# Substitutions in a minibinder against a Bradyrhizobium cyclase domain protein

The target was an adenylate/guanylate cyclase domain-containing protein from Bradyrhizobium.

Target sequence: MEQEQPVRVGRRLSAIVAADVAGYSRLMGLDEVGTVRTLREHRAVIDVIVARHGGRLVKTIGDGVLLEFPSVVDAVECAVAVQAAMAQRNEGVPVDRRMLFRIGVNLGDILIDGDDILGDGVNVAARLEGIAEPGGICISSSAYEQVRGKVTVEFT

Starting minibinder: MRRRRFPRIQAIQVEGGIVVQFEVDAEENIAYIAVIDKDLNILEFYEAEIESEEELEEIERKFEEILRRYGVNPRNLVKEIRVRR

Predicted starting complex, target first:
């Protein structure tokens, strides 16, 4: 007499961050072993920064990550800290070999699926990541409206 | 593999702001250990291919050895495996 699962779809408004490596295939073509090692080292550092800002790793997607934060201010500050740390780690690396991340930040509704998150809020963050410049951060208008006046970063 | 002894990603903060991390990528069959200081310098980094249970156990023992070097009793980690990520 069991269980079935009633499908219970939880929802919440959440701060979502999507990040991946610009030009990953090109870097892999130049040095496969070195690129994989560099990604793993950067990811270890990123994980520390994410934890410091109260975020969690939802999942990895190839060379990218999907993160969730309880506060969009924390998410934006984390994204800025990540890009600063990556810039520091790229010092001394030839420009054509640097691993640069693109980061998208959205505040939006998500569907909760266990430890995973789904839905339009996630899709928007992924699209923003895809259009961000290498080494840059792109945020949605909803995220911008919530952080303007609360963080000390310049927006363009 | 879903039946490993430690979560796929585990990070333990130790004294001095140092973090010891363990990650298993089951899709790539690789595990990593990273030790990172408070200024985000990587102090130690180990990776290993894990194609068998013996190889997974070996890298898990390495992780425990590192934790003990940083003053953490690995038995305490078992009590925390249900912590929300």
């Amino acid at each position: 007499m069991e269980q079935e699962q009633p499908v219970r779809v939880g929802r919440r408004l959440s701060a979502i961050v999507a990040a991946d490596v610009a030009g990953y295939s090109r870097l892999m073509g130049l040095d496969e072993v070195g690129t994989v090692r560099t990604l793993r080292e950067h990811r270890a550092v990123i994980d520390v920064i994410v934890a410091r800002h109260g975020g969690r790793l939802v999942k990895t997607i190839g060379d990218g990550v999907l993160l969730e934060f309880p506060s969009v201010v924390d998410a934006v500050e984390c994204a800025v800290a990540v890009q600063a740390a990556m810039a520091q780690r790229n010092e001394g690396v030839p420009v054509d070999r640097r691993m640069l991340f693109r980061i998208g930040v959205n505040l939006g509704d998500i569907l909760i699926d266990g430890d995973d998150i789904l839905g339009d809020g996630v899709n928007v963050a992924a699209r923003l990541e895809g259009i961000a410049e290498p080494g840059g951060i792109c945020i949605s208008s909803s995220a911008y409206e919530q952080v303007r006046g609360k963080v000390t970063v310049e927006f363009t | 593999m879903r039946r490993r002894r430690f979560p796929r990603i585990q990070a333990i903060q130790v004294e001095g702001g140092i973090v010891v991390q363990f990650e298993v990528d089951a899709e790539e069959n690789i595990a990593y250990i990273a030790v990172i200081d408070k200024d985000l310098n990587i102090l130690e980094f180990y990776e290993a291919e894990i194609e068998s249970e013996e190889e997974l156990e070996e890298i898990e023992r390495k992780f425990e050895e590192i934790l003990r070097r940083y003053g953490v009793n690995p038995r305490n980690l078992v009590k925390e495996i249900r912590v929300r990520r």

All structures and binding outcomes were computed, not measured.

## Round 1: p.Leu40Glu

The binder's loop residue Leu40 packed against the target's helical Val45, Val48 and Ile49. Glutamate here was predicted to impair binding, so the starting design remained the incumbent. The variant could not be placed reliably, probably because a charged side chain suits this nonpolar patch poorly.

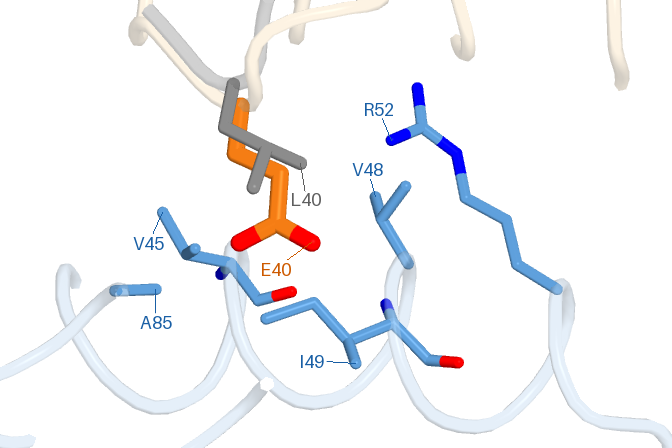
p.Leu40Glu overlaid on the earlier pose near target Val45, Val48 and Ile49, with the old side chain gray, the new one orange and target residues blue. In every panel, a dashed line is a polar contact in that particular model; a bond that most other predictions lack is treated as absent in the text.

## Round 2: p.Ile42Gly

In the same binder loop, Ile42 rested on target Glu41 and Val45. Predicted binding was much weaker with glycine. No dependable pose emerged; removing the side chain probably cost packing and loosened the loop.

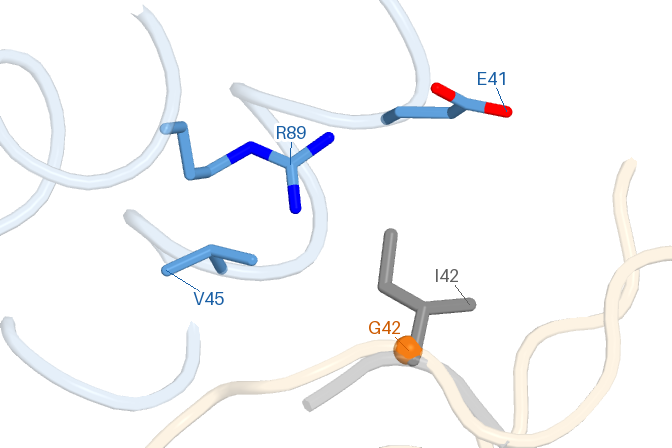
p.Ile42Gly overlaid on the earlier pose beside target Glu41 and Val45.

## Round 3: p.Ile30Val/p.Ala34Leu/p.Phe45Arg

On the binder's third strand, Ile30 contacted target Arg40 and Ala34 grazed target Ala44, while Phe45, on the fourth, lay against target Arg40 and Glu41. The combination was predicted to destabilize the complex severely and was dropped. Its placement was uncertain. Arginine might have repelled target Arg40, or leucine crowded Ala44.

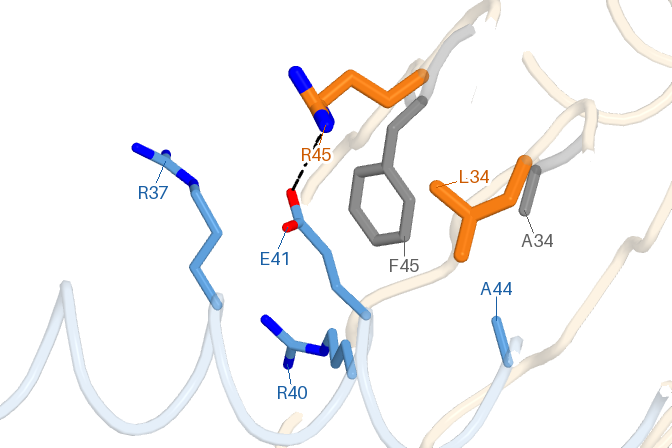
p.Phe45Arg and p.Ala34Leu near target Arg37, Arg40, Glu41 and Ala44.

## Round 4: p.Phe45Ser

Binder Phe45, which covered target Arg40 and Glu41, was now changed alone. Serine was predicted to be damaging, leaving the incumbent in place. The pose was again unresolved, suggesting that the ring's broad packing surface mattered.

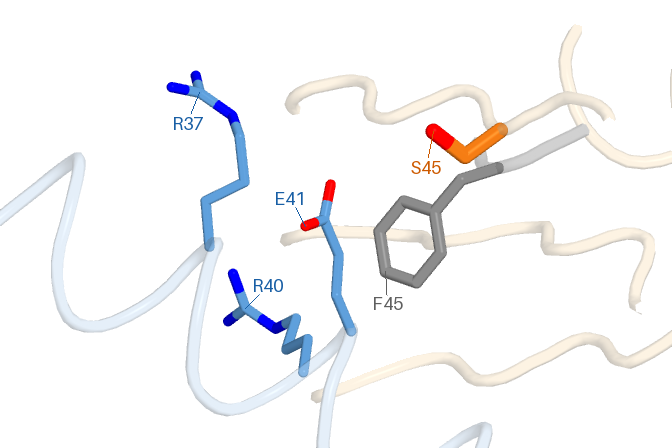
p.Phe45Ser beside target Arg37, Arg40 and Glu41.

## Round 5: p.Ile30Gln/p.Tyr32Trp/p.Ile59Met

Binder Ile30 and Tyr32 both packed on target Arg40, and Tyr32 also hydrogen-bonded to it. The binder's helical Ile59 had no persistent target contact. Together, the substitutions were predicted to improve binding, and the variant became the incumbent.

Gln30 and Trp32 still lay against Arg40, and binder Phe6 gained contact with target Lys59. Tryptophan's larger face may have suited the arginine, but no substitution was tested separately.

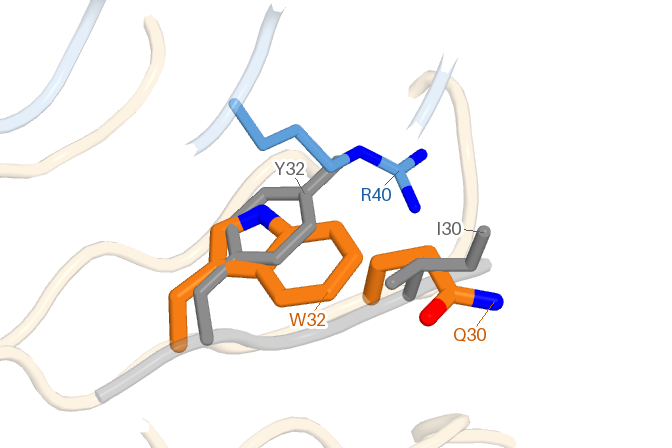
p.Tyr32Trp and p.Ile30Gln around target Arg40.

## Round 6: p.Arg5Trp/p.Ile36Pro

The binder's loop residue Arg5 brushed target Lys59 and Thr60, and its strand residue Ile36 covered target Ala44, Val45 and Val48. Predicted binding was weaker, and the pair was discarded.

Trp5 found no lasting partner, Pro36 reached only Val48, and the binder shifted, separating its Phe6 from Lys59. Proline lacks a backbone amide hydrogen and may have distorted the strand.

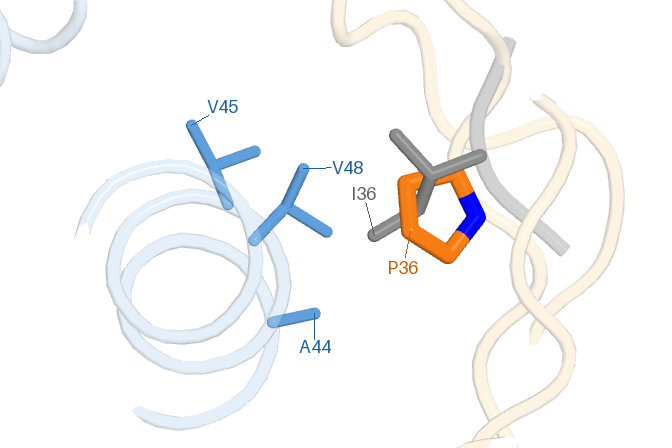
p.Ile36Pro facing target Ala44, Val45 and Val48.

## Round 7: p.Phe6Tyr/p.Leu40Ile/p.Glu47Ala

Binder Phe6 contacted target Val58, Lys59 and Asp116, and Leu40 sat on the valine and isoleucine patch. Binder Glu47, on the fourth strand, formed a salt bridge with target Arg37. The set was predicted to be highly damaging and was rejected. No reliable pose was found. Alanine removed a favorable charge, although either conservative substitution could also have fitted badly.

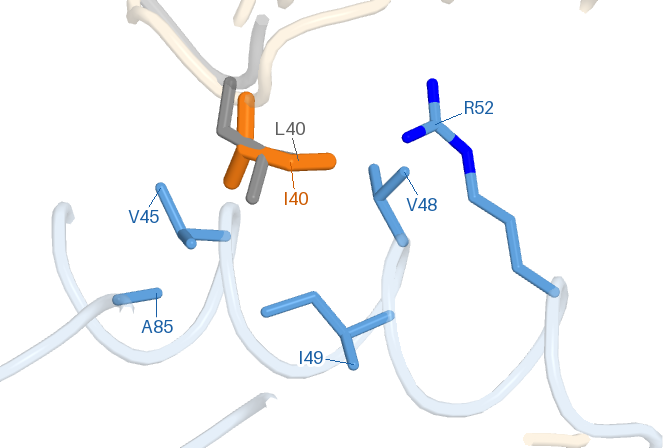
p.Leu40Ile near target Val45, Val48 and Ile49.

## Round 8: p.Glu23Tyr

On the binder's second strand, Glu23 formed a salt bridge with target Arg43 but lay near the similarly charged target Asp47. Tyrosine was predicted to stabilize the complex greatly and was carried forward.

Tyr23 packed on Arg43. Binder Pro7 also gained contact with target Leu57 and Lys59, and binder Ile9 with Asp47. Relieving the repulsion while still engaging the arginine probably let this edge settle closer, outweighing the lost salt bridge.

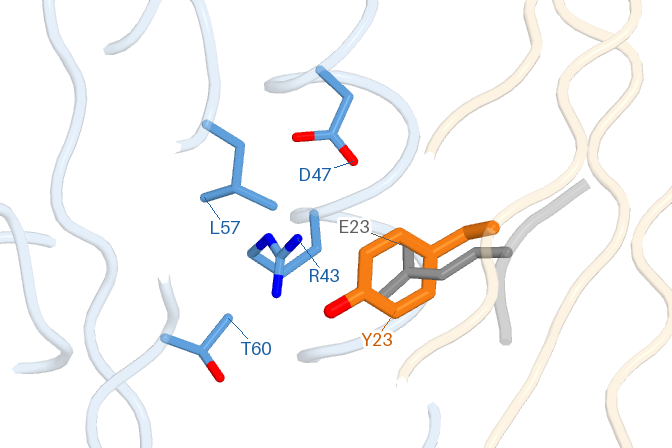
p.Glu23Tyr among target Arg43, Asp47, Leu57 and Thr60.

## Round 9: p.Glu47Asp/p.Glu58Arg

Binder Glu47 now paired with target Arg37 and Arg40, whereas Glu58, in the binder's helix, had no stable target partner. The change was predicted to be advantageous, giving a new incumbent.

Binder Asp47 packed and formed a salt bridge with Arg40 alone, and Arg58 made no lasting contact. The shorter acid may have fitted Arg40 better, but an indirect contribution from Arg58 could not be excluded.

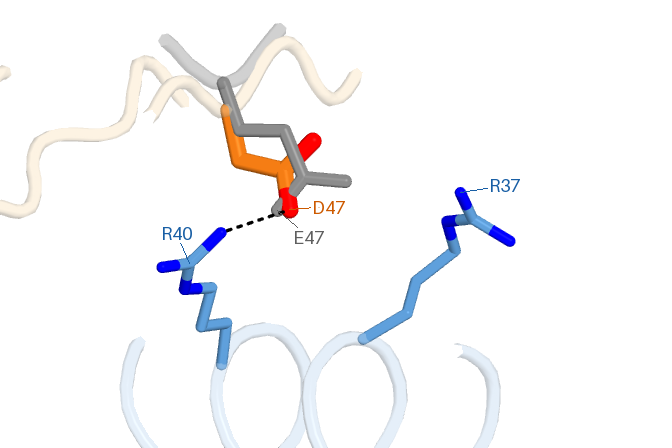
p.Glu47Asp beside target Arg37 and Arg40.

## Round 10: p.Gln21Gly/p.Gln30Val/p.Trp32Tyr

On the binder's second strand, Gln21 packed on target Ala44 and hydrogen-bonded to its backbone. Binder Gln30 packed and hydrogen-bonded with target Arg40, and Trp32 spanned target Arg40, Arg43 and Ala44. Predicted binding fell sharply, so the incumbent stood.

Gly21 lost its contacts, while Val30 and Tyr32 merely packed on Arg40. The contacts gained in round 8 largely disappeared too. Smaller side chains probably left the central interface underfilled.

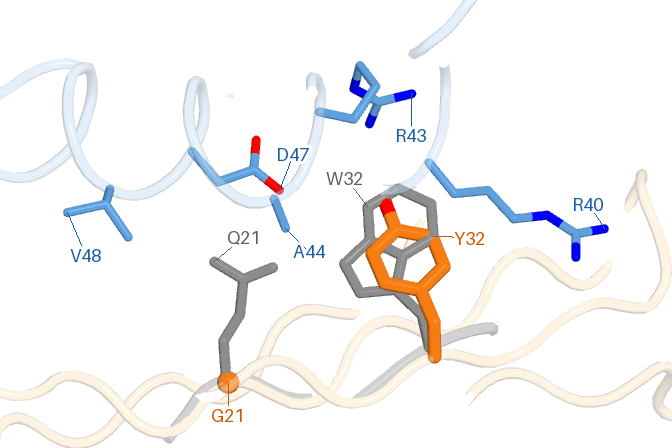
p.Trp32Tyr and p.Gln21Gly near target Arg40, Arg43 and Ala44.

## Round 11: p.Phe6Trp/p.Val19Met/p.Ala34Trp

Binder Phe6 lay against target Lys59, Asp115 and Asp116. On the binder's strands, Val19 contacted target Val48, and Ala34 just reached target Ala44. Enlarging all three was predicted to impair binding severely, and none was kept. The variant had no trustworthy placement, plausibly because of crowding.

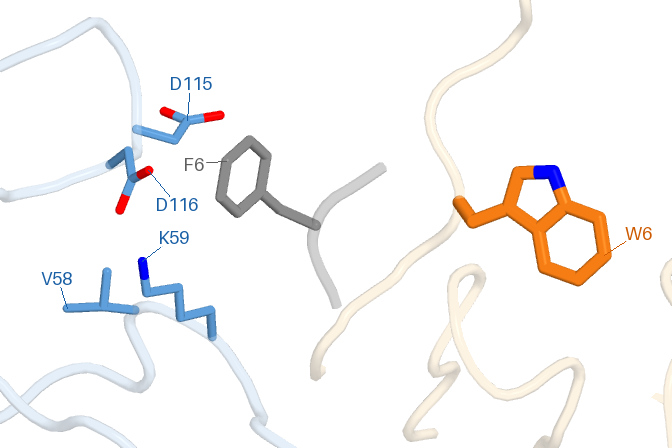
p.Phe6Trp overlaid on the earlier pose near target Lys59, Asp115 and Asp116.

## Round 12: p.Asp37Val

The binder's loop residue Asp37 made only glancing contact with target Arg52. Valine was predicted to destabilize the complex greatly and was rejected.

Val37 had no consistent partner, and neighboring Ile36 lost target Val45 and Val48. Direct contacts hardly explained so large an effect; aspartate may have supported the loop's shape.

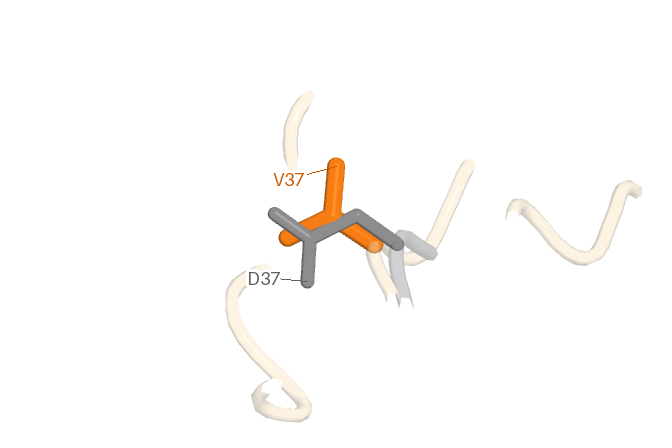
p.Asp37Val, with no target residue close enough to be drawn.

## Round 13: p.Gln21Asn/p.Ile42Tyr/p.Glu49Asp

Binder Gln21 bonded to the backbone of target Ala44, Ile42 contacted target Glu41 and Val45, and Glu49, on the fourth strand, paired with target Arg40. Predicted binding was far weaker, and the incumbent was retained.

Tyr42 added a hydrogen bond to Glu41's backbone and packing on target Ala44 and Arg89, while Asp49 preserved the salt bridge. However, Asn21 only skimmed Ala44 and target Asp47, binder Gln30 lost its packing on Arg40, and binder Leu40 left target Arg52. These losses may have outweighed the gains.

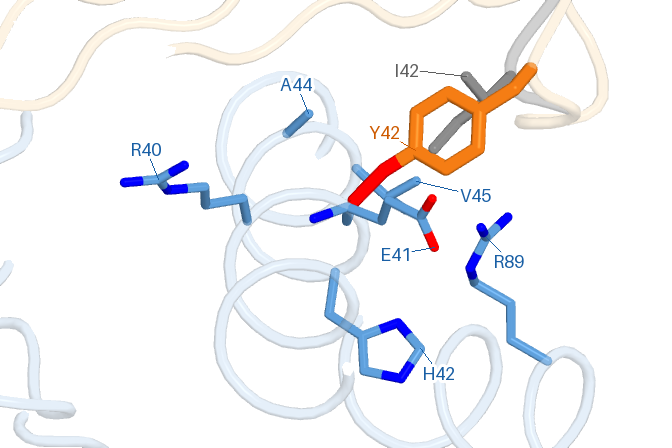
p.Ile42Tyr near target Glu41, Ala44, Val45 and Arg89.

## Round 14: p.Gln21Met/p.Glu49Arg

Binder Gln21 and Glu49 supplied the hydrogen bond to target Ala44 and a salt bridge to target Arg40, respectively. Replacing both was predicted to be very damaging, so neither change was adopted.

Met21 packed on target Asp47 and Val48 instead, Arg49 had no steady partner, and binder Tyr23, Asp25 and Gln30 lost contacts. Removing two polar anchors probably unsettled the interface.

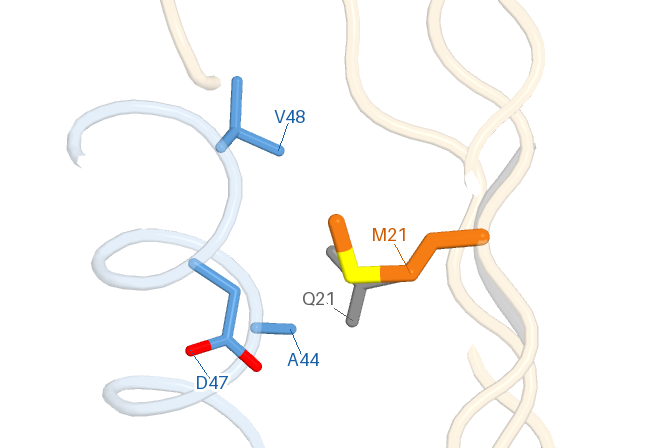
p.Gln21Met beside target Ala44, Asp47 and Val48.

## Round 15: p.Gln21Arg/p.Trp32Tyr

Binder Gln21 and Trp32 both contacted target Ala44, with Trp32 also covering target Arg40 and Arg43. The pair was predicted to impair binding greatly and was discarded.

Arg21 formed a salt bridge with target Asp47, and Tyr32 hydrogen-bonded to it. Yet Tyr32 packed on neither arginine, and binder Pro7, Ile9 and Tyr23 lost contacts. The new polar interactions apparently could not replace that packing.

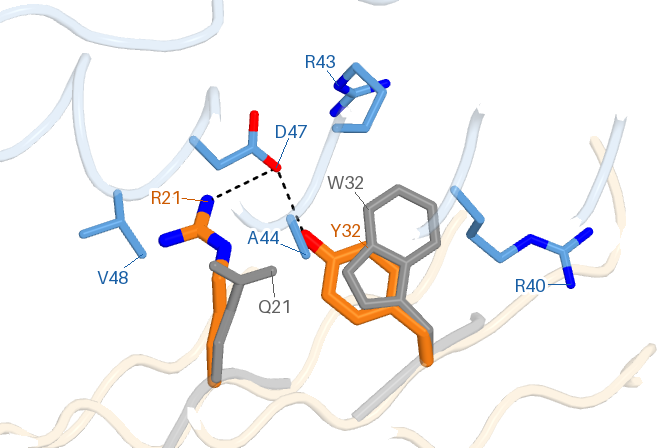
p.Trp32Tyr and p.Gln21Arg near target Arg40, Arg43, Ala44 and Asp47.

## Round 16: p.Ile36Leu

Binder Ile36 packed across target Ala44, Val45 and Val48. Leucine was predicted to be tolerated, with essentially no change, and the incumbent stayed. Leu36 retained both valines, which probably sufficed, although it missed Ala44 and binder Lys38 and Leu40 lost target Arg52.

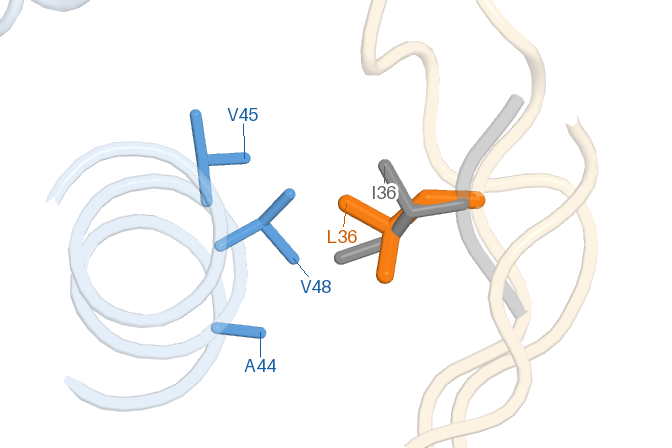
p.Ile36Leu facing target Ala44, Val45 and Val48.

## The resulting design

The best design came from round 9 and carried p.Glu23Tyr/p.Ile30Gln/p.Tyr32Trp/p.Glu47Asp/p.Glu58Arg/p.Ile59Met. Its predicted binding was much stronger than the starting design's, with a confidently modelled interface.

Final sequence: MRRRRFPRIQAIQVEGGIVVQFYVDAEENQAWIAVIDKDLNILEFYDAEIESEEELERMERKFEEILRRYGVNPRNLVKEIRVRR

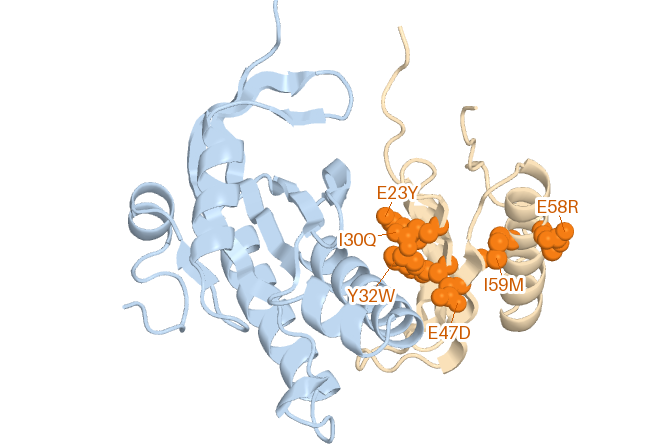
The whole final complex, with the target pale blue, the binder pale orange and side chains differing from the start as orange spheres.

## What the predictions favored

The interface centered on one target helix. Its nonpolar Val45, Val48 and Ile49 favored aliphatic partners at binder positions 19, 36, 40 and 42. Around target Arg40, the best design combined aromatic Trp32 and Phe45, polar Gln30, and acidic Asp47 and Glu49. Beside target Arg43 and Asp47, the predictions clearly preferred tyrosine to glutamate at binder position 23, with binder Phe6, Pro7 and Ile9 extending the packing toward target Leu57 and Lys59.

The predictions also favored keeping binder Asp37 and Gln21, although the glutamine, with its hydrogen bond to the target backbone, was never replaced alone. They argued against charge on the nonpolar patch and against shrinking binder Ile42 or Phe45. Less certainly, they disfavored proline in the third strand, added bulk at binder position 34, and positive charge facing target Arg40.